# Side-chain swaps in a minibinder against GlcG

The target is the GlcG protein from Gammaproteobacteria.

Target sequence: MTIVIVDDGGHPLALERLDGCAPSAAYIATEKARTSALGRRESKGYEDMVNGGRFAFLSAPLLTSLEGGVPIVHDGQVIGAIGVSGVKAEQDAQVAKAGAQCLK

Starting binder sequence: SERRERYAERLLDIIRRALEVGGGSRRAIRLALKALVVIALIAAKANLGEPPGFEDRIEDRIERLERRLEELEQ

This is the structural model for those sequences.
Amino acid sequence: MTIVIVDDGGHPLALERLDGCAPSAAYIATEKARTSALGRRESKGYEDMVNGGRFAFLSAPLLTSLEGGVPIVHDGQVIGAIGVSGVKAEQDAQVAKAGAQCLK
Amino acid sequence: SERRERYAERLLDIIRRALEVGGGSRRAIRLALKALVVIALIAAKANLGEPPGFEDRIEDRIERLERRLEELEQ
Repeated sequence: MTIVIVDDGGHPLALERLDGCAPSAAYIATEKARTSALGRRESKGYEDMVNGGRFAFLSAPLLTSLEGGVPIVHDGQVIGAIGVSGVKAEQDAQVAKAGAQCLK
Repeated sequence: SERRERYAERLLDIIRRALEVGGGSRRAIRLALKALVVIALIAAKANLGEPPGFEDRIEDRIERLERRLEELEQ
């Protein structure tokens, strides 16, 4: 599992790569975090669009339509995002939400 | 575990205080976000098992964040 935190522009601030994490997961977690920051929403929303048949959305720049990115919100503003990858997409999202929900 | 709860409480305190003192400043937001990554790391290890030395590494991370918070508050 890899955990990435980005700022509100999608630029990385921290990356935690756990032992045994596949190399691809480090890149994918970064993409999920950036996607959620730029989109101001959970990256799952984009995955649902594509899986629902909106395939043209795959052409959107800088957005990777994979569940596991969650925006971090403070005072109604997206101040960053967290992206997680390396296990099942639902578990990746649960870890991302645990981090993001700290600011409720 | 009780230790995870105590770590989470310390990290939440860092986040709250950083955002109160610094408001929307870049330094305060970056500190809060770095504390959030540690909370997410703790959650991840609860699902995947904790390796030897994990708690010592978490303590070290929190101590460094607490020092940065004190610098921000000065």

All structures here are computed rather than measured, so read every effect on binding as a prediction.

## Glutamine in place of Ala40, tyrosine in place of Lys45

If you try glutamine in place of Ala40 and tyrosine in place of Lys45 in the binder's second helix, what should you anticipate?

A decline in predicted binding. Gln40 keeps alanine's contact with target Ile3 and hydrogen-bonds to the target backbone at Val95 and Gly99. Tyr45, like lysine, rests against target Leu18, and adds a hydrogen bond to the Asp19 backbone. Binder Leu33 and Ala44 each lose a contact, however, so the new bonds may come at the expense of fit. The starting design remains the parent, meaning the best design so far, on which each trial builds.

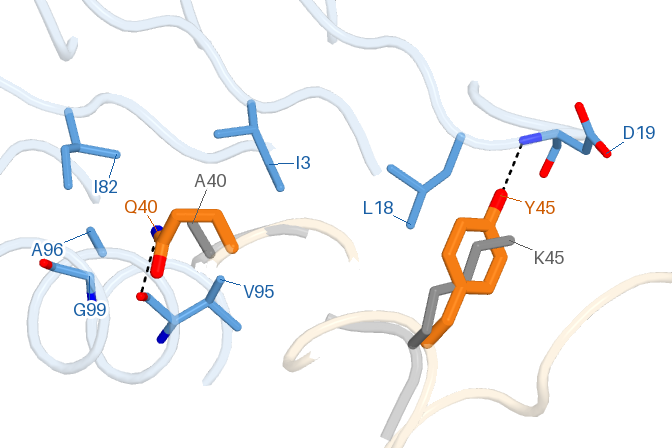
Glutamine in place of Ala40 and tyrosine in place of Lys45, with old side chains gray, new ones orange, and target residues including Ile3, Leu18, Asp19 and Val95 blue. Only one of the repeated predictions is pictured each time, with dashes for its possible hydrogen bonds; only those that persist from model to model count as bonds in the text.

## Arginine in place of Leu12, leucine in place of Val37

Relative to the parent, would arginine in place of Leu12 and leucine in place of Val37 raise or lower binding?

Raise it greatly, the prediction says. In the binder's first helix, Arg12 keeps leucine's contact with target Cys102 and adds Leu103, which binder Arg16 now also reaches. In the second helix, Leu37 meets target Ile3 and Ile5, whereas valine meets Ile5 and Ala14. Longer side chains may cover these nonpolar patches better, though neither swap can be credited alone. Both are carried forward.

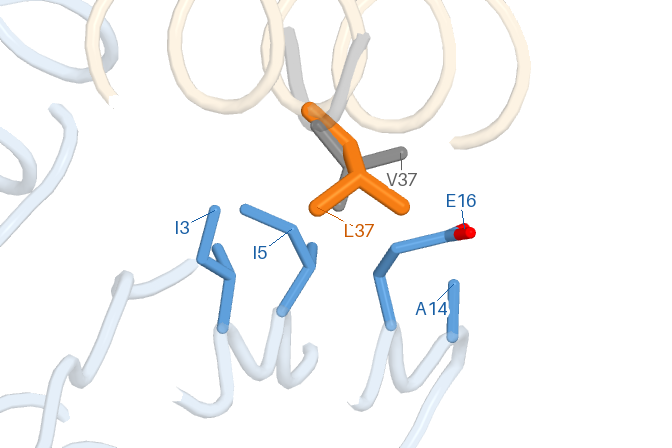
Leucine in place of Val37, beside target Ile3, Ile5, Ala14 and Glu16.

## Isoleucine in place of Leu41, methionine in place of Ala43

Is it true, as my colleague thinks, that isoleucine in place of Leu41 and methionine in place of Ala43 weaken binding?

Yes, predicted binding falls. Ile41 still touches target Glu16, and Met43 leans on target Ala98, which alanine only grazes. Meanwhile, binder Arg12 and Arg16 lose target Leu103, suggesting that the altered second helix seats the binder differently. Neither swap is kept.

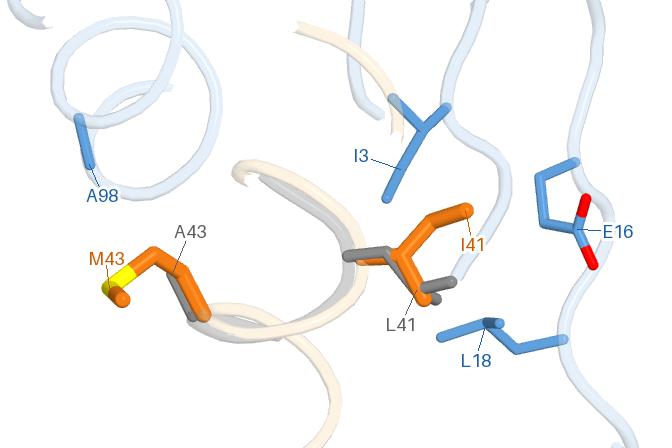
Isoleucine in place of Leu41 and methionine in place of Ala43, near target Glu16 and Ala98.

## Serine in place of Ile29

What outcome would you anticipate from serine in place of Ile29 in the binder?

A large decline in modelled binding. Ile29, on the second helix, lies against Ile79 on a target strand, while small, polar serine finds no lasting partner. Losing that hydrophobic pairing probably hurts, and contacts with target Leu103 and Ala100 disappear too. The parent keeps Ile29.

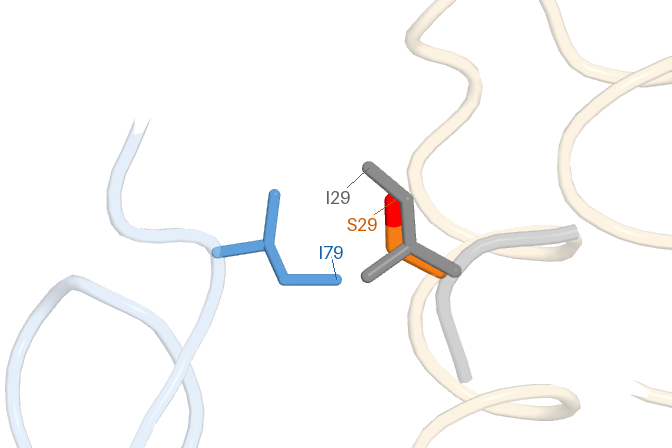
Serine in place of Ile29, opposite target Ile79.

## Valine in place of Ala40

Would valine in place of Ala40 be expected to raise or lower the parent's binding?

Most likely lower it, by a wide margin. Valine retains target Ile3 and adds Gly99, but the binder's first-helix arginines lose target Cys102 and Leu103. A side chain that branches close to the backbone may wedge the surfaces apart here. Ala40 stays.

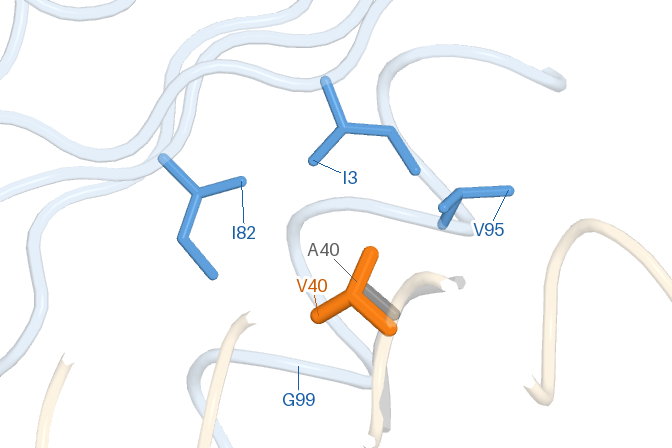
Valine in place of Ala40, among target Ile3, Ile82, Val95 and Gly99.

## Alanine in place of Arg16, glutamine in place of Ala40

My colleague thinks alanine in place of Arg16 with glutamine in place of Ala40 binds more poorly than the parent. Is that so?

Yes, it is predicted to bind far more poorly. Ala16 gives up arginine's contact with target Leu103. Gln40 reaches beyond target Ile3 to Ile82, Val95 and Gly99, hydrogen-bonding to the Val95 backbone. Lost reach in the first helix and crowding in the second could both contribute. Both swaps are dropped.

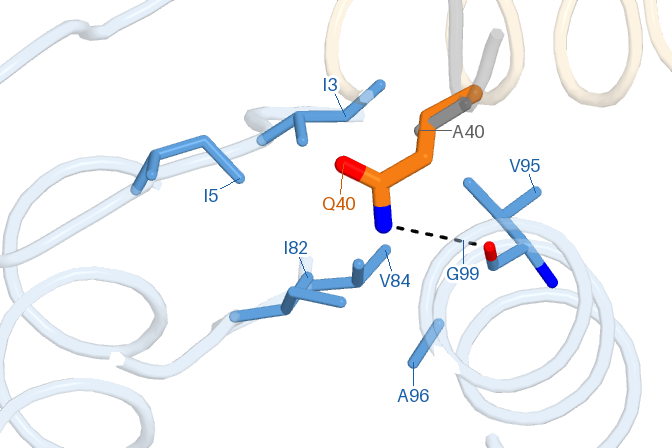
Glutamine in place of Ala40, with target Ile3, Ile82, Val95 and Gly99.

## Tryptophan in place of Ala43, valine in place of Leu48

If you give the binder tryptophan in place of Ala43 and valine in place of Leu48, what should happen?

A steep decline in predicted binding. Tryptophan makes fuller contact with target Ala98 than alanine does, but the shorter Val48 trades leucine's packing against target Met1 for glancing contact with Met1 and Leu18. The first-helix arginines also lose target Leu103. This trial cannot separate the two swaps, and neither is kept.

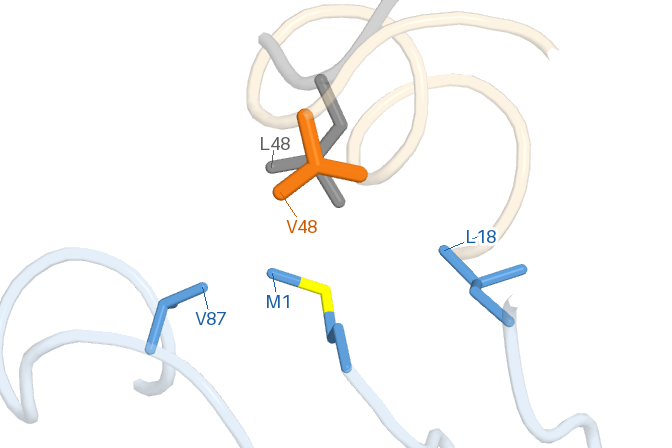
Valine in place of Leu48, near target Met1, Leu18 and Val87.

## Methionine in place of Asn47

Relative to the parent, should methionine in place of Asn47 raise or lower binding?

Raise it, according to the prediction. Asn47, late in the second helix, has no consistent target partner, whereas methionine lies along Gln91, Gln94 and Val95 on a target helix. Its flexible, nonpolar chain plausibly suits the valine and the carbon stems of the glutamines. Met47 joins the parent.

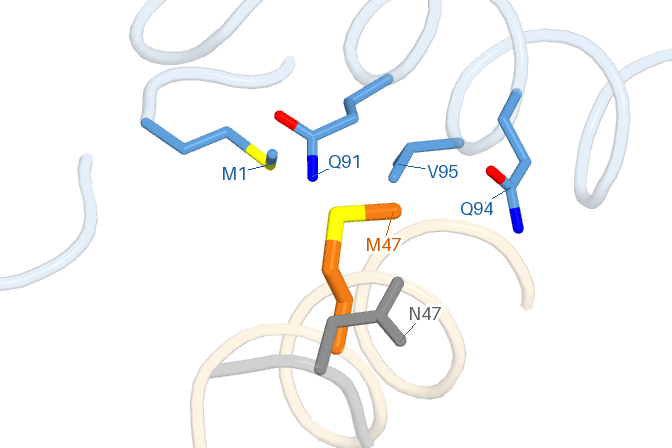
Methionine in place of Asn47, beside target Gln91, Gln94 and Val95.

## Asparagine in place of Ala44

Does asparagine in place of Ala44 weaken the parent's binding, as my colleague suspects?

Yes, computed binding drops sharply. Asn44 keeps alanine's contact with target Val95 and adds Met1, placing a polar amide between nonpolar side chains. The first-helix arginines also lose target Cys102 and Leu103, so both polarity and bulk may be at fault. Ala44 stays.

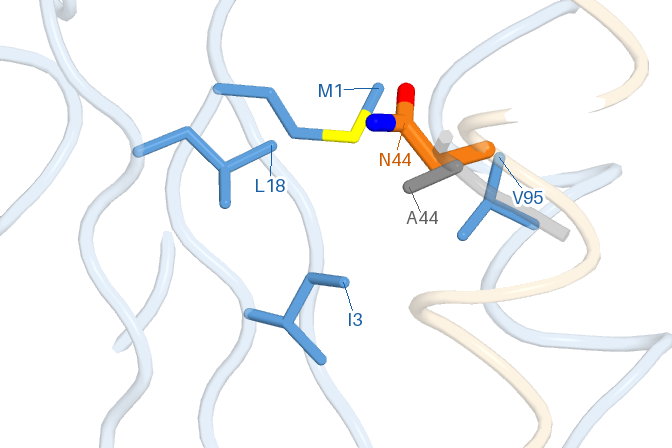
Asparagine in place of Ala44, among target Met1, Ile3, Leu18 and Val95.

## Valine in place of Ala8, arginine in place of Ile29

What would you anticipate from a binder with valine in place of Ala8 and arginine in place of Ile29?

Essentially no change in predicted binding. Position 8, in the first helix, makes no stable target contact with either residue. Arg29 preserves isoleucine's contact with target Ile79, probably because its long carbon stem offers packing that serine cannot. The parent is unchanged.

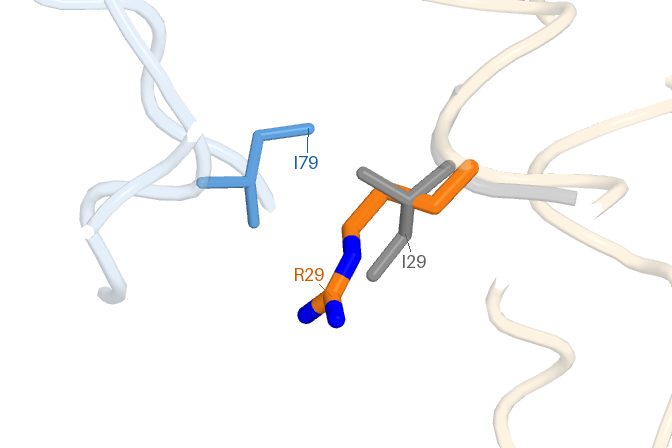
Arginine in place of Ile29, opposite target Ile79.

## Isoleucine in place of Ala40, histidine in place of Met47

Would isoleucine in place of Ala40 and histidine in place of Met47 raise or lower binding relative to the parent?

They are expected to lower it greatly. Ile40 adds target Ile82 and Gly99 to the Ile3 contact, possibly overfilling the space. His47 loses methionine's hold on target Gln91, Gln94 and Val95. Either change could be costly, and both are discarded.

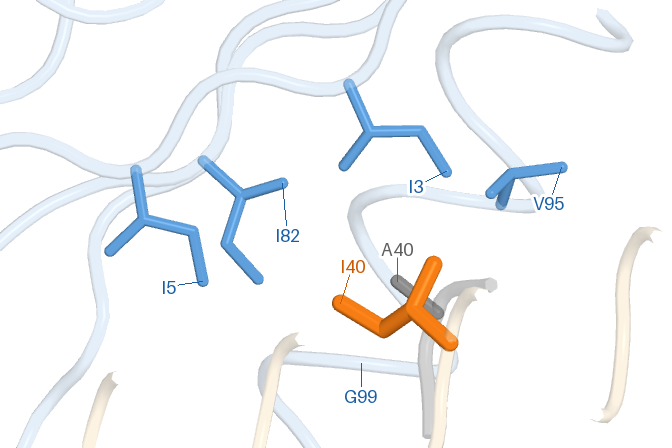
Isoleucine in place of Ala40, among target Ile3, Ile82, Val95 and Gly99.

## Serine in place of Ala40

Is it true, as my colleague thinks, that serine in place of Ala40 weakens the parent's binding?

No, predicted binding is comparable. Serine exchanges alanine's contact with target Ile3 for one with Val95, and hydrogen-bonds to the target backbone at Val95 and Gly99. It seems small enough to fit, and those bonds may just repay the cost of taking its hydroxyl out of water. The parent keeps alanine.

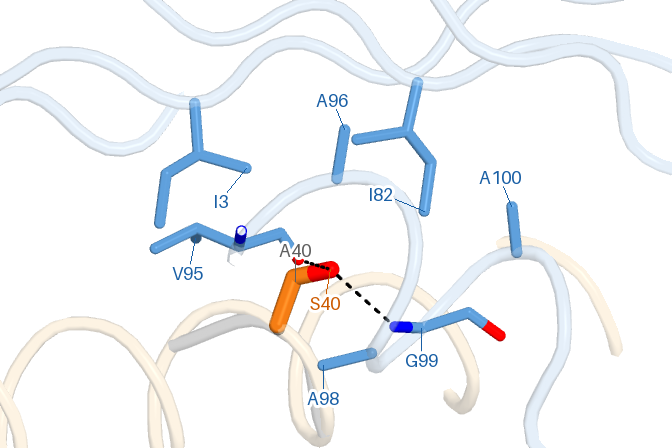
Serine in place of Ala40, beside target Ile3, Val95 and Gly99.

## Glutamine in place of Leu41

If you try glutamine in place of Leu41 in the binder, what outcome would you expect?

Essentially unchanged binding in the model. Both side chains rest against Glu16 on a target strand. With a charged neighbor, this position may be exposed enough to accept a polar residue. The swap is not carried forward.

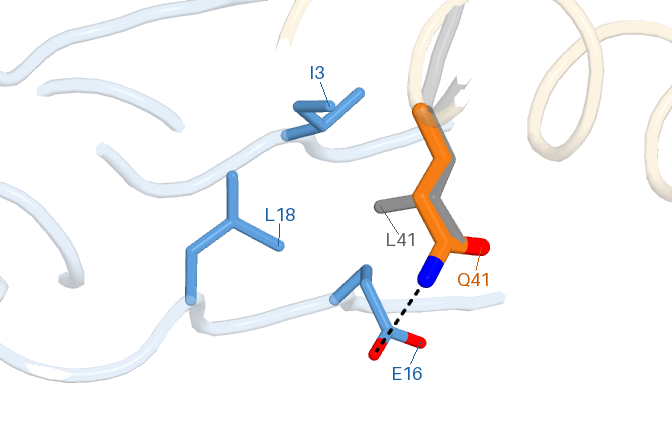
Glutamine in place of Leu41, near target Ile3, Glu16 and Leu18.

## Phenylalanine in place of Lys45

Compared with the parent, would phenylalanine in place of Lys45 raise or lower binding?

It is predicted to raise it. Both residues touch Leu18 in a target loop, but an aromatic ring probably suits that hydrophobic partner better than charged lysine does. Elsewhere, binder Leu37 gains target Ala14 and Glu16, and binder Arg57 forms a salt bridge with that glutamate. The earlier tyrosine here comes paired with Gln40, so that trial does not rule out a ring. Phe45 joins the parent.

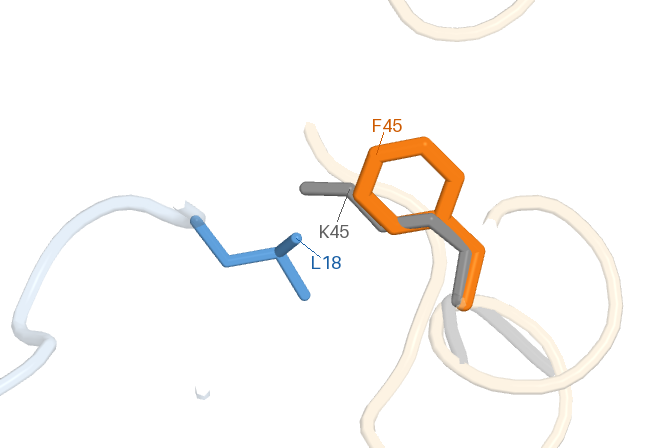
Phenylalanine in place of Lys45, beside target Leu18.

## Aspartate in place of Leu33

My colleague expects aspartate in place of Leu33 to bind more poorly than the parent. Do you agree?

Yes, modelled binding is weaker. From the second helix, Leu33 touches Ile5, Leu13, Ile72, Ile79 and Gly80 across the target's strands. Aspartate keeps only Ile5, and binder Ile29 and Arg30 lose contacts too. A short, charged side chain is presumably ill suited to this greasy patch. Leu33 stays.

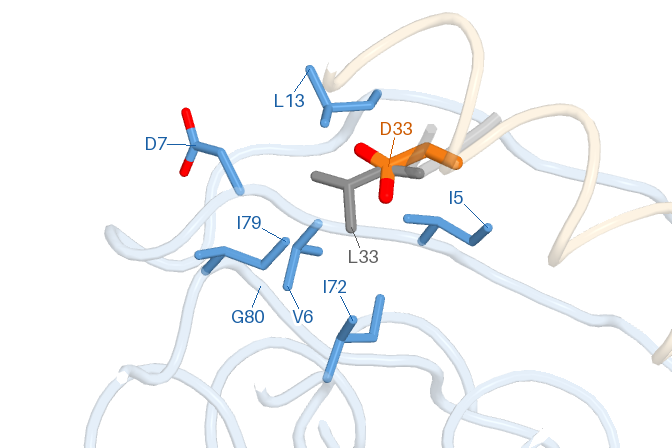
Aspartate in place of Leu33, among target Ile5, Leu13, Ile72, Ile79 and Gly80.

## Threonine in place of Leu19, asparagine in place of Ala40

What should you anticipate with threonine in place of Leu19 and asparagine in place of Ala40 in the binder?

A large predicted decline. Thr19, in the first helix, maintains leucine's contact with target His74. Asn40 keeps target Ile3, adds Ile82 and hydrogen-bonds to the Gly99 backbone, while the first-helix arginines lose target Leu103. Crowding at position 40 would fit earlier trials, although threonine may contribute. Neither swap is kept.

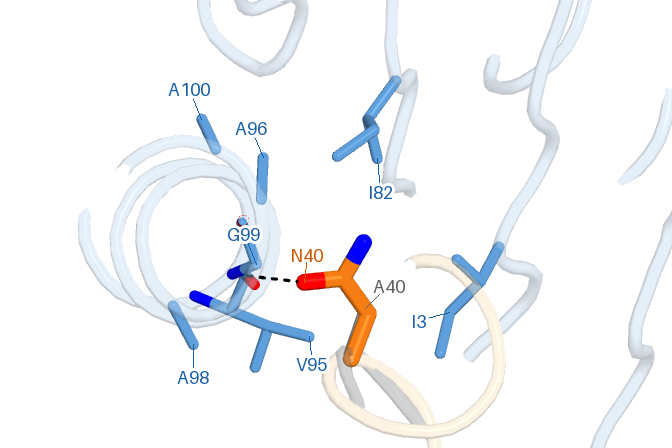
Asparagine in place of Ala40, with target Ile3, Ile82 and Gly99.

## Tyrosine in place of Arg57

Relative to the parent, would tyrosine in place of Arg57 be expected to raise or lower binding?

Neither; predicted binding stays about level. On the third helix, a hydrogen bond to target Glu16 replaces the salt bridge, and binder Arg61 gains packing against the same glutamate. These changes may roughly cancel. The parent keeps Arg57.

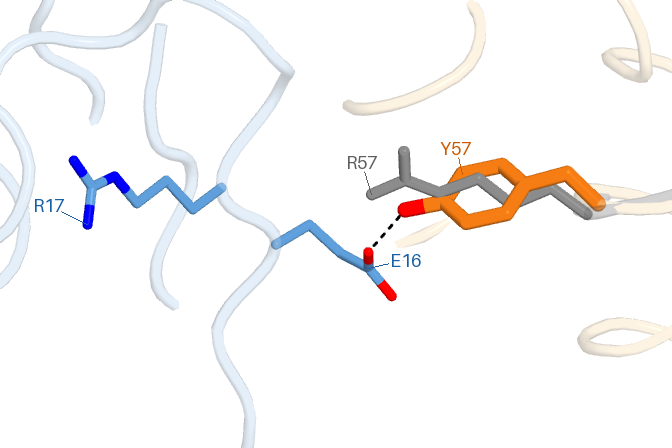
Tyrosine in place of Arg57, near target Glu16 and Arg17.

## Isoleucine in place of Ala40

Does isoleucine in place of Ala40, on its own, weaken the parent's binding as my colleague believes?

Yes, and the predicted loss is large. Isoleucine again adds target Ile82 and Gly99 to the Ile3 contact, while binder Arg12 and Arg16 lose target Leu103. With binder Met47 intact, this trial isolates the swap and supports the inference that bulk at position 40 disturbs the wider fit. Ala40 stays.

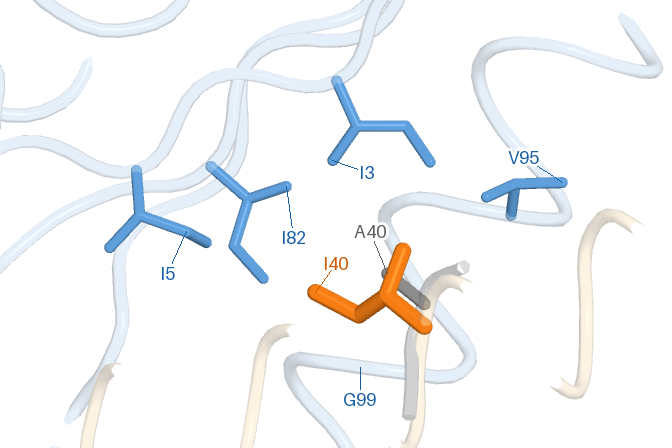
Isoleucine in place of Ala40, beside target Ile3, Ile5, Ile82, Val95 and Gly99.

## What does this target want from a binder?

The best design carries arginine in place of Leu12, leucine in place of Val37, phenylalanine in place of Lys45 and methionine in place of Asn47. It is predicted to bind far better than the start, and its interface is modelled with confidence.

Final binder sequence: SERRERYAERLRDIIRRALEVGGGSRRAIRLALKALLVIALIAAFAMLGEPPGFEDRIEDRIERLERRLEELEQ

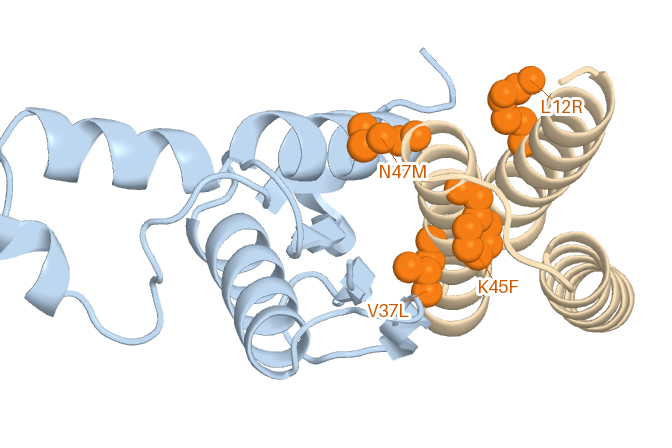
The whole final complex, with the target pale blue, the binder pale orange and side chains that differ from the start as orange spheres.

The predictions favor a largely hydrophobic second helix as the core of the interface. Binder Leu33 and Leu37 cover the target's nonpolar strands, and position 29 needs enough carbon to reach target Ile79, which isoleucine or arginine supplies. Farther along, they favor phenylalanine at 45 against target Leu18 and methionine at 47 against target Gln91, Gln94 and Val95.

At the flanks, binder Arg12 and Arg16 rest on target Leu103, contacts that many poorer variants lose. The binder positions facing target Glu16 appear more forgiving, accepting glutamine at 41 or tyrosine at 57.

The predictions also favor small residues where the surfaces seem closest: alanine or serine at binder position 40, and alanine at 44. They argue against branched or bulky residues at 40, asparagine at 44, serine at 29 and aspartate at 33. Extra contacts or hydrogen bonds at one position appear to be a poor trade when they unsettle the rest of the interface.